Mutations in a nanobody designed against CutA

The target is the periplasmic divalent cation tolerance protein CutA from Granulibacter bethesdensis.

Target sequence: MTEEKPVVVYATCADEEEARRIGRALIEACLAACVNMRPHTAIYRWNGQIEEGAEFGLLIKTTASQQEAAMALIRQMHSYELPGILCLHVAGGDPAYLQWICDNAGGQR

Starting nanobody, with residues numbered sequentially along the chain: QVQLVETGGGLVQPGGSLRLSCTASGFTFSIDVQTWYRQAPGKQRELVAVIISSKDQINYTDSVRGRFTISRDNTKNMVYLQMNSLKPEDTAVYYCNVDTPRSWGQGTQVTVSS

All structures and changes in binding described here are computed predictions, not laboratory measurements.

Step 1. The binder receives Thr35Leu in CDR1 and Arg102Tyr in CDR3. Thr35 hydrogen-bonds to target Gln76, while Arg102 bonds to the backbone of target Tyr80 and Glu81 and rests against Glu81. The variant is predicted to bind the target worse, and the starting sequence remains the working design. No reliable complex emerges. Losing the threonine hydroxyl or the arginine's charged hydrogen-bond donors could be responsible, but the two effects cannot be separated.

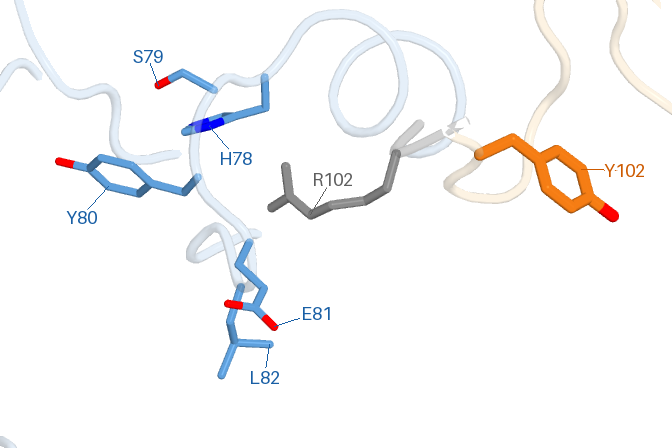
Arg102Tyr beside target residues His78 to Leu82, with the old side chain in gray, the new one in orange and the target in blue. In every panel, a dashed line is a polar contact in that particular model; the text counts only contacts that most of the models share.

Step 2. Asn59Arg alters a CDR2 residue that hydrogen-bonds to the backbone of target Ala29, Gly107 and Arg109 and lies against Ala29 and Cys30. Under this mutation, predicted affinity goes down, and the change is dropped. The variant cannot be placed on the target with confidence. Arginine is probably too long for a site where a short amide reaches the target's main chain.

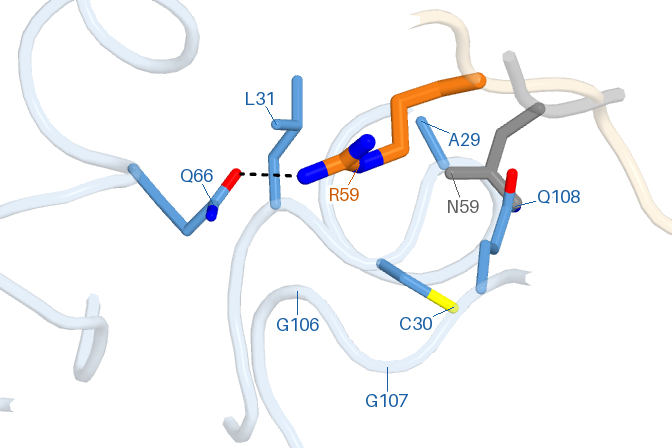
Asn59Arg with target Ala29 to Leu31, Gln66 and Gly106 to Gln108.

Step 3. Pro101Ala replaces a CDR3 proline that leans on target Arg75. Should this mutation be made, recognition of the target is expected to improve, so it enters the working design. Ala101 has no lasting contact with the target, and the contacts therefore do not explain the gain. Removing the proline ring may let the loop settle more favorably.

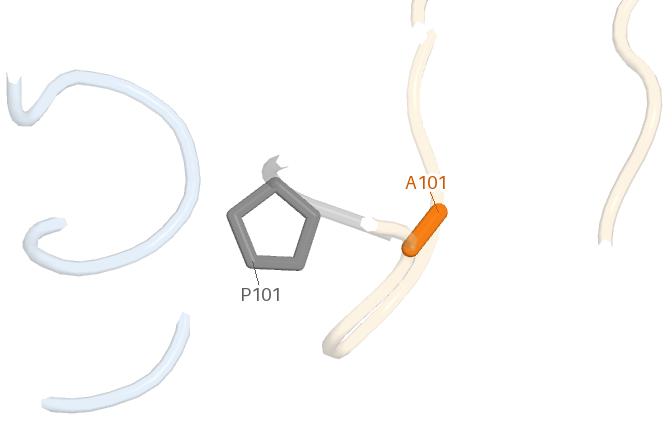
Pro101Ala, with no target residue near enough to be drawn.

Step 4. Gln57Leu changes a CDR2 residue that hydrogen-bonds to target Gln66 and sits against Gly106 and Gly107. The variant is predicted to lose a great deal of affinity and is set aside. Leu57 only grazes target Gln66, Gly107 and Gln108, although binder Leu47 picks up a contact with target Leu73. The likely cost is the amide, since a hydrocarbon side chain offers nothing to these polar groups.

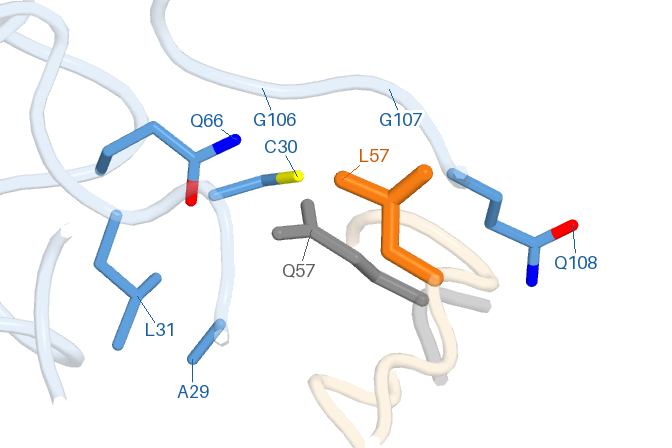
Gln57Leu with target Ala29 to Leu31, Gln66 and Gly106 to Gln108.

Step 5. Val33Leu in CDR1 is combined with Thr100Asp in CDR3. Val33 contacts target Ala69 and Ala72, and Thr100 touches target Arg75. The computed verdict is beneficial, and both mutations join the working design. Leu33 now lies on Ala72 and Leu73, while Asp100 keeps the Arg75 contact and adds a salt bridge to it. A longer nonpolar side chain suits this patch of helix and an acid suits the arginine, so either or both may account for the gain.

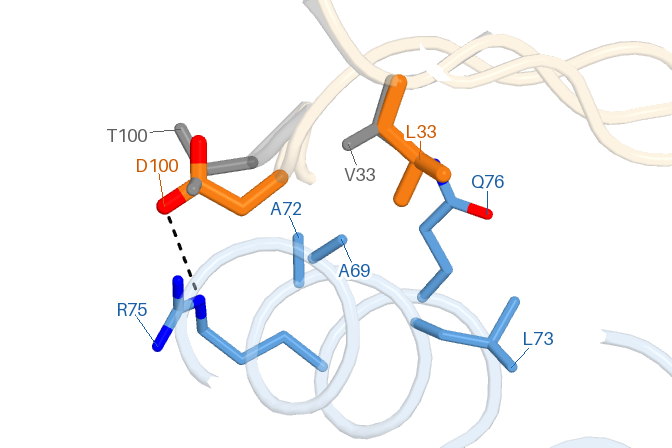
Val33Leu and Thr100Asp with target Ala69, Ala72, Leu73, Arg75 and Gln76.

Step 6. Asp56Asn removes the charge from a CDR2 residue that has no persistent target contact. The variant's predicted affinity is essentially maintained, and the working design keeps Asp56. Asn56 merely brushes target Gln108, which suggests that the position is too peripheral for its charge to matter much.

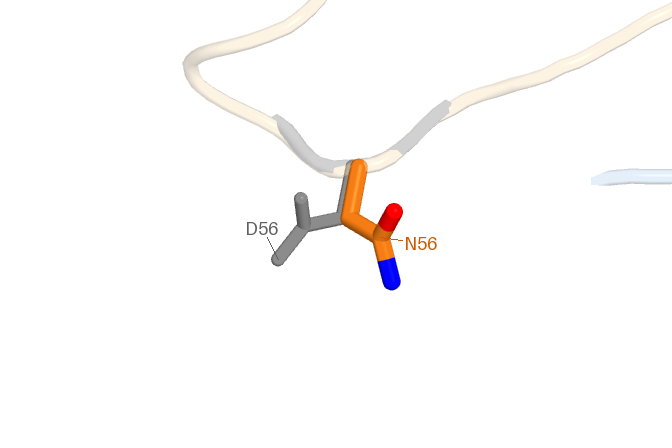
Asp56Asn, with no target residue close enough to appear.

Step 7. Val98Pro and Asp100Asn both fall in CDR3. Val98 lightly touches target Gln76, and Asp100 forms the salt bridge with target Arg75. This variant is modelled as a weaker binder and is discarded. Pro98 makes no stable contact, and Asn100 rests on target Ala72 instead of Arg75. Binder Arg102 gains a bond to the backbone of target His78, while binder Ile52 leaves target Leu31. The lost charge pair is a plausible cause, but so is a proline-induced distortion of the loop.

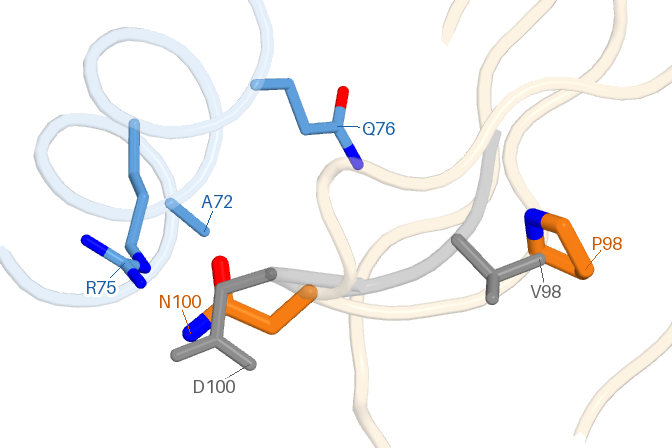
Val98Pro and Asp100Asn with target Ala72, Arg75 and Gln76.

Step 8. Gln34Arg introduces a positive charge at a CDR1 position with no regular target contact. Under this mutation, predicted affinity holds steady, and the working design is unchanged. Arg34 does not engage the target either, probably because it points away from the face formed by its neighbors, Leu33 and Thr35.

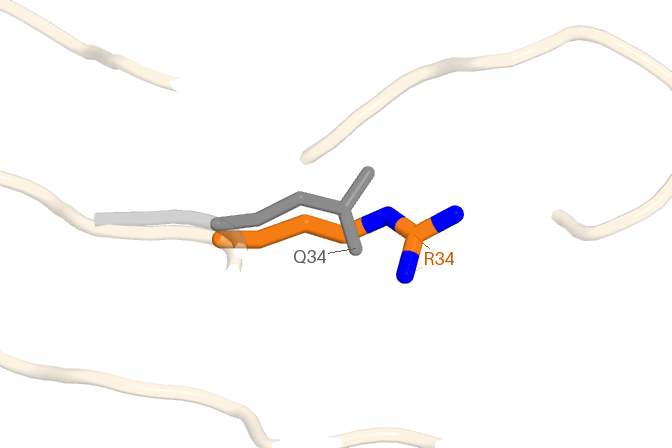
Gln34Arg, with no target residue within drawing range.

Step 9. Thr35Ala in CDR1 and Asn59Ser in CDR2 shorten two side chains. Thr35 bonds to and lies against target Gln76, and Asn59 bonds to the backbone of target Ala29, Gly107 and Arg109. Should both be made, recognition is expected to deteriorate, so neither is kept. Ala35 scarcely reaches Gln76, and Ser59 holds only Ala29. Binder Leu33 slips from target Ala72 and Leu73 to Ala69, while binder Leu47 meets Leu73. Both mutations remove hydrogen bonds, and either could underlie the decline.

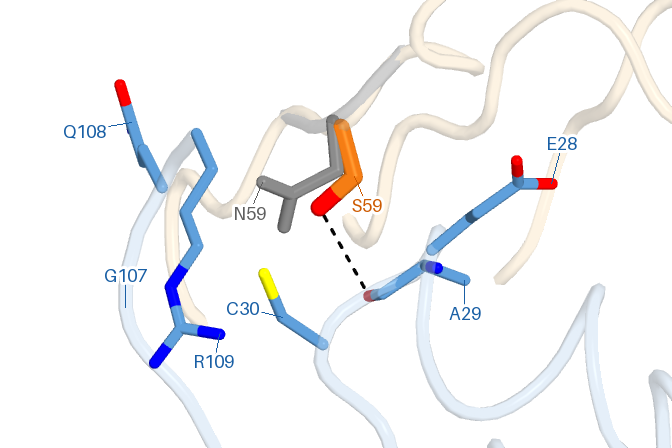
Asn59Ser with target Glu28 to Cys30 and Gly107 to Arg109.

Step 10. Leu33Glu in CDR1 is paired with Val98Ala in CDR3. Leu33 covers target Ala72 and Leu73, whereas Val98 makes only glancing contact with target Gln76. The variant is predicted to lose affinity sharply and is not retained. No dependable binding arrangement is found. Burying a carboxylate against nonpolar residues is the more obvious liability, although the smaller side chain at position 98 may also unsettle CDR3.

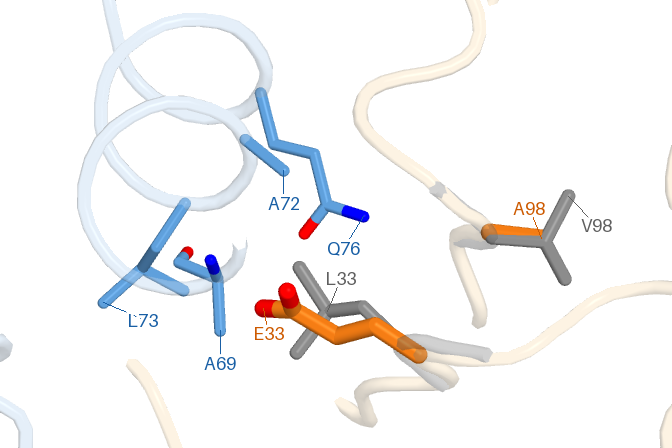
Leu33Glu and Val98Ala with target Ala69, Ala72, Leu73 and Gln76.

Step 11. Asn59His puts a ring in place of the CDR2 amide that bonds to the backbone of target Ala29, Gly107 and Arg109. The computed verdict is strongly detrimental, and Asn59 stays. His59 preserves the Ala29 bond and the contacts with Ala29 and Cys30, but not the bonds to Gly107 and Arg109. Binder Gln57 also loses target Gly106 and Gly107, while binder Gln44 gains a bond to target Arg21. The serine variant lacks the same backbone bonds yet suffers less, so the ring may additionally crowd the target's C-terminal tail.

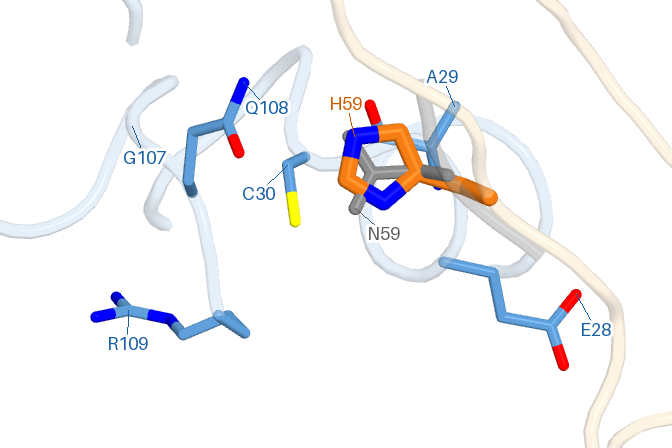
Asn59His with target Glu28 to Cys30 and Gly107 to Arg109.

Step 12. Val50Pro affects a residue at the start of CDR2 that contacts target Ala29. The variant's predicted affinity decreases steeply, and the mutation is rejected. Pro50 still touches Ala29, and binder Asp62 is no longer near the like charge of target Glu28, so the contacts do not account for the loss. Proline lacks a backbone NH and may disrupt the strand that supports CDR2.

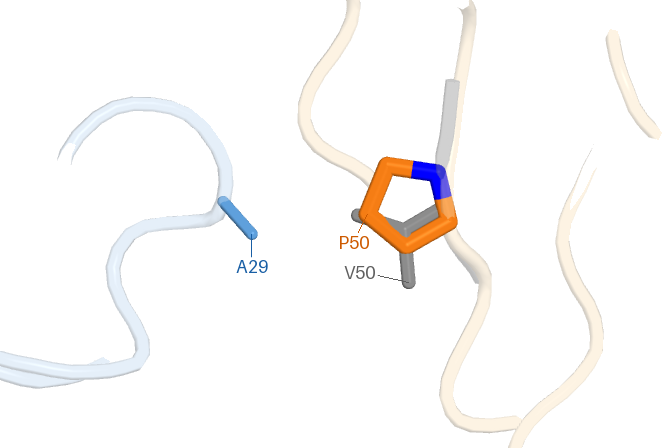
Val50Pro beside target Ala29.

Step 13. Ile52Leu and Gln57Pro are made together in CDR2. Ile52 lies against target Leu31 and Ala69. Gln57 bonds to target Gln66 and the Cys30 backbone and touches Gly106 and Gly107. The pair is predicted to bind far worse, and the working design stands. No trustworthy complex is obtained. Proline, like leucine in step 4, removes the amide at position 57, and it also constrains the backbone, but this step alone cannot assign the cause.

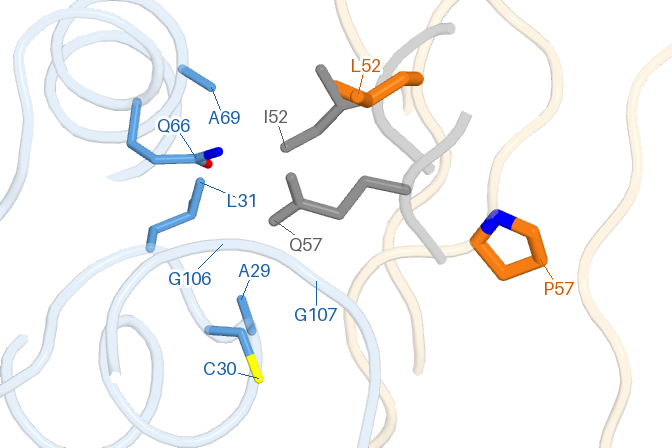
Ile52Leu and Gln57Pro with target Ala29 to Leu31, Gln66, Ala69, Gly106 and Gly107.

Step 14. Ile52Leu is made alone, at the CDR2 position that contacts target Leu31 and Ala69. Under this mutation, predicted affinity goes up, and Leu52 enters the working design. It keeps Ala69 and exchanges Leu31 for Glu68. Binder Leu33 moves from target Leu73 to Gln76, and binder Leu47 takes up Leu73. Binder Val50 and Lys55 release target Ala29 and Ser65, respectively, and binder Glu46 approaches the like-charged target Glu28. Leucine's different branching seems to let the binder reseat along the helix. The result also points to Gln57Pro as the source of the loss in step 13.

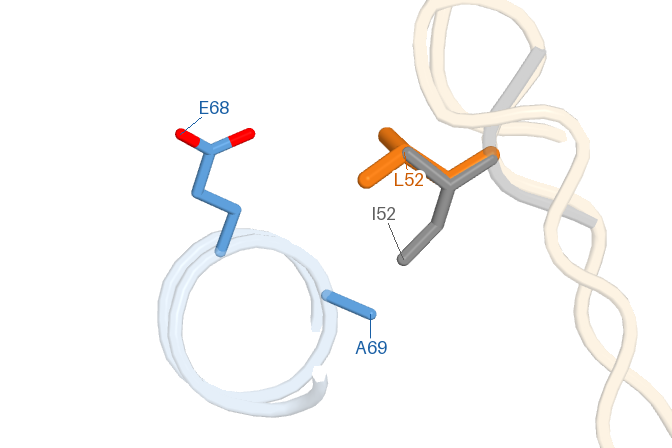
Ile52Leu with target Glu68 and Ala69.

Step 15. Arg102Lys changes the CDR3 residue that now bonds to the backbone of target His78, Ser79 and Tyr80 and rests on Glu81. Should this mutation be made, recognition is expected to continue much as before, and Arg102 is retained. Lys102 bonds instead to the backbone of target Arg75 and His78. Either long, positively charged donor can apparently satisfy the carbonyls at this helix end.

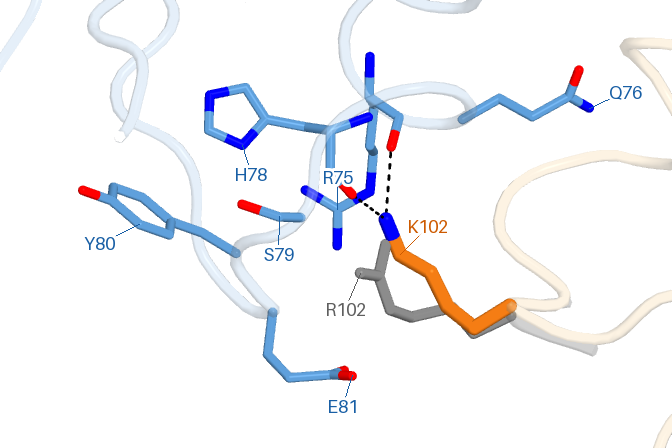
Arg102Lys with target Arg75, Gln76 and His78 to Glu81.

Step 16. Gln34Arg is made again, now alongside Leu52, at the CDR1 position that still lies clear of the target. The variant is predicted to keep roughly the affinity of the working design and is not adopted. Arg34 again finds no partner. Binder Asn59 gains a bond to target Gln66, while binder Arg102 loses target Ser79 and Glu81, shifts that appear to have little net effect.

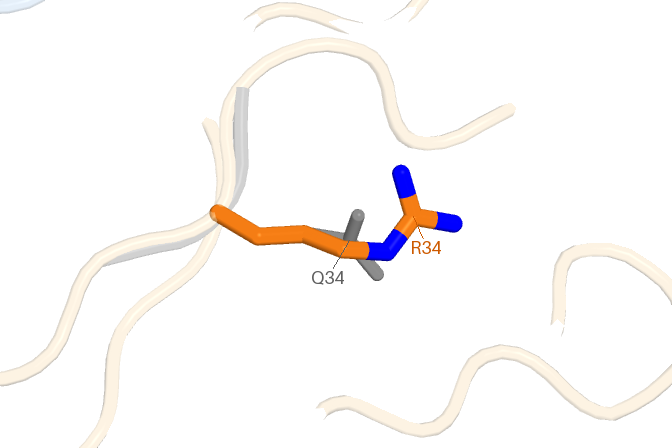
Gln34Arg, with no target residue near enough to be shown.

The best design is that of step 14, carrying Val33Leu, Ile52Leu, Thr100Asp and Pro101Ala. It is predicted to bind far better than the starting nanobody, and its interface is modelled with confidence.

Final sequence: QVQLVETGGGLVQPGGSLRLSCTASGFTFSIDLQTWYRQAPGKQRELVAVILSSKDQINYTDSVRGRFTISRDNTKNMVYLQMNSLKPEDTAVYYCNVDDARSWGQGTQVTVSS

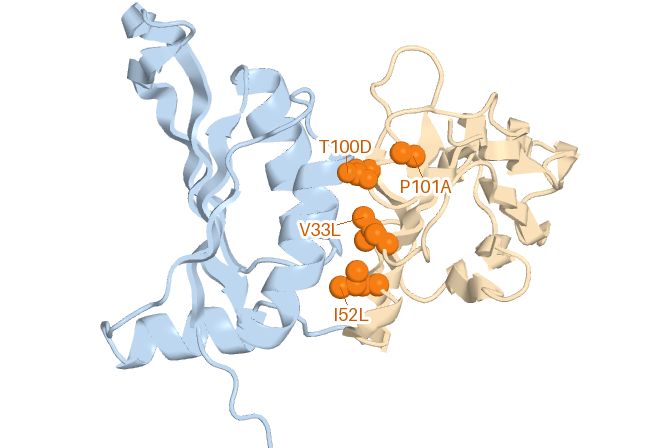
The final complex, with the target in pale blue, the binder in pale orange and side chains that differ from the start as orange spheres.

The predictions favor a binder that covers the target helix from Glu68 to Met77 with nonpolar side chains and meets its polar groups with hydrogen bonds. Leucines at binder positions 33 and 52, together with Leu47 and Val50, cover target Ala69, Ala72 and Leu73. Target Gln76 is a hub, bonded by binder Thr35, Tyr37 and the Asp99 backbone. In CDR2, the models prefer glutamine at position 57 for target Gln66 and a compact asparagine at 59 for the backbone of target Ala29.

In CDR3, either arginine or lysine at position 102 suits the target backbone around His78, and alanine is preferred to proline at 101. An acid at 100 is reasonable near target Arg75, although its benefit is never isolated and its salt bridge is not among the final contacts. Binder positions 34 and 56 tolerate the changes tried.

The predictions argue against leucine at binder position 57, against arginine or histidine at 59, and against proline at 50 or 57. With less certainty, because these mutations come in pairs, they also discourage an acid at 33, proline at 98 and loss of the hydroxyl at 35.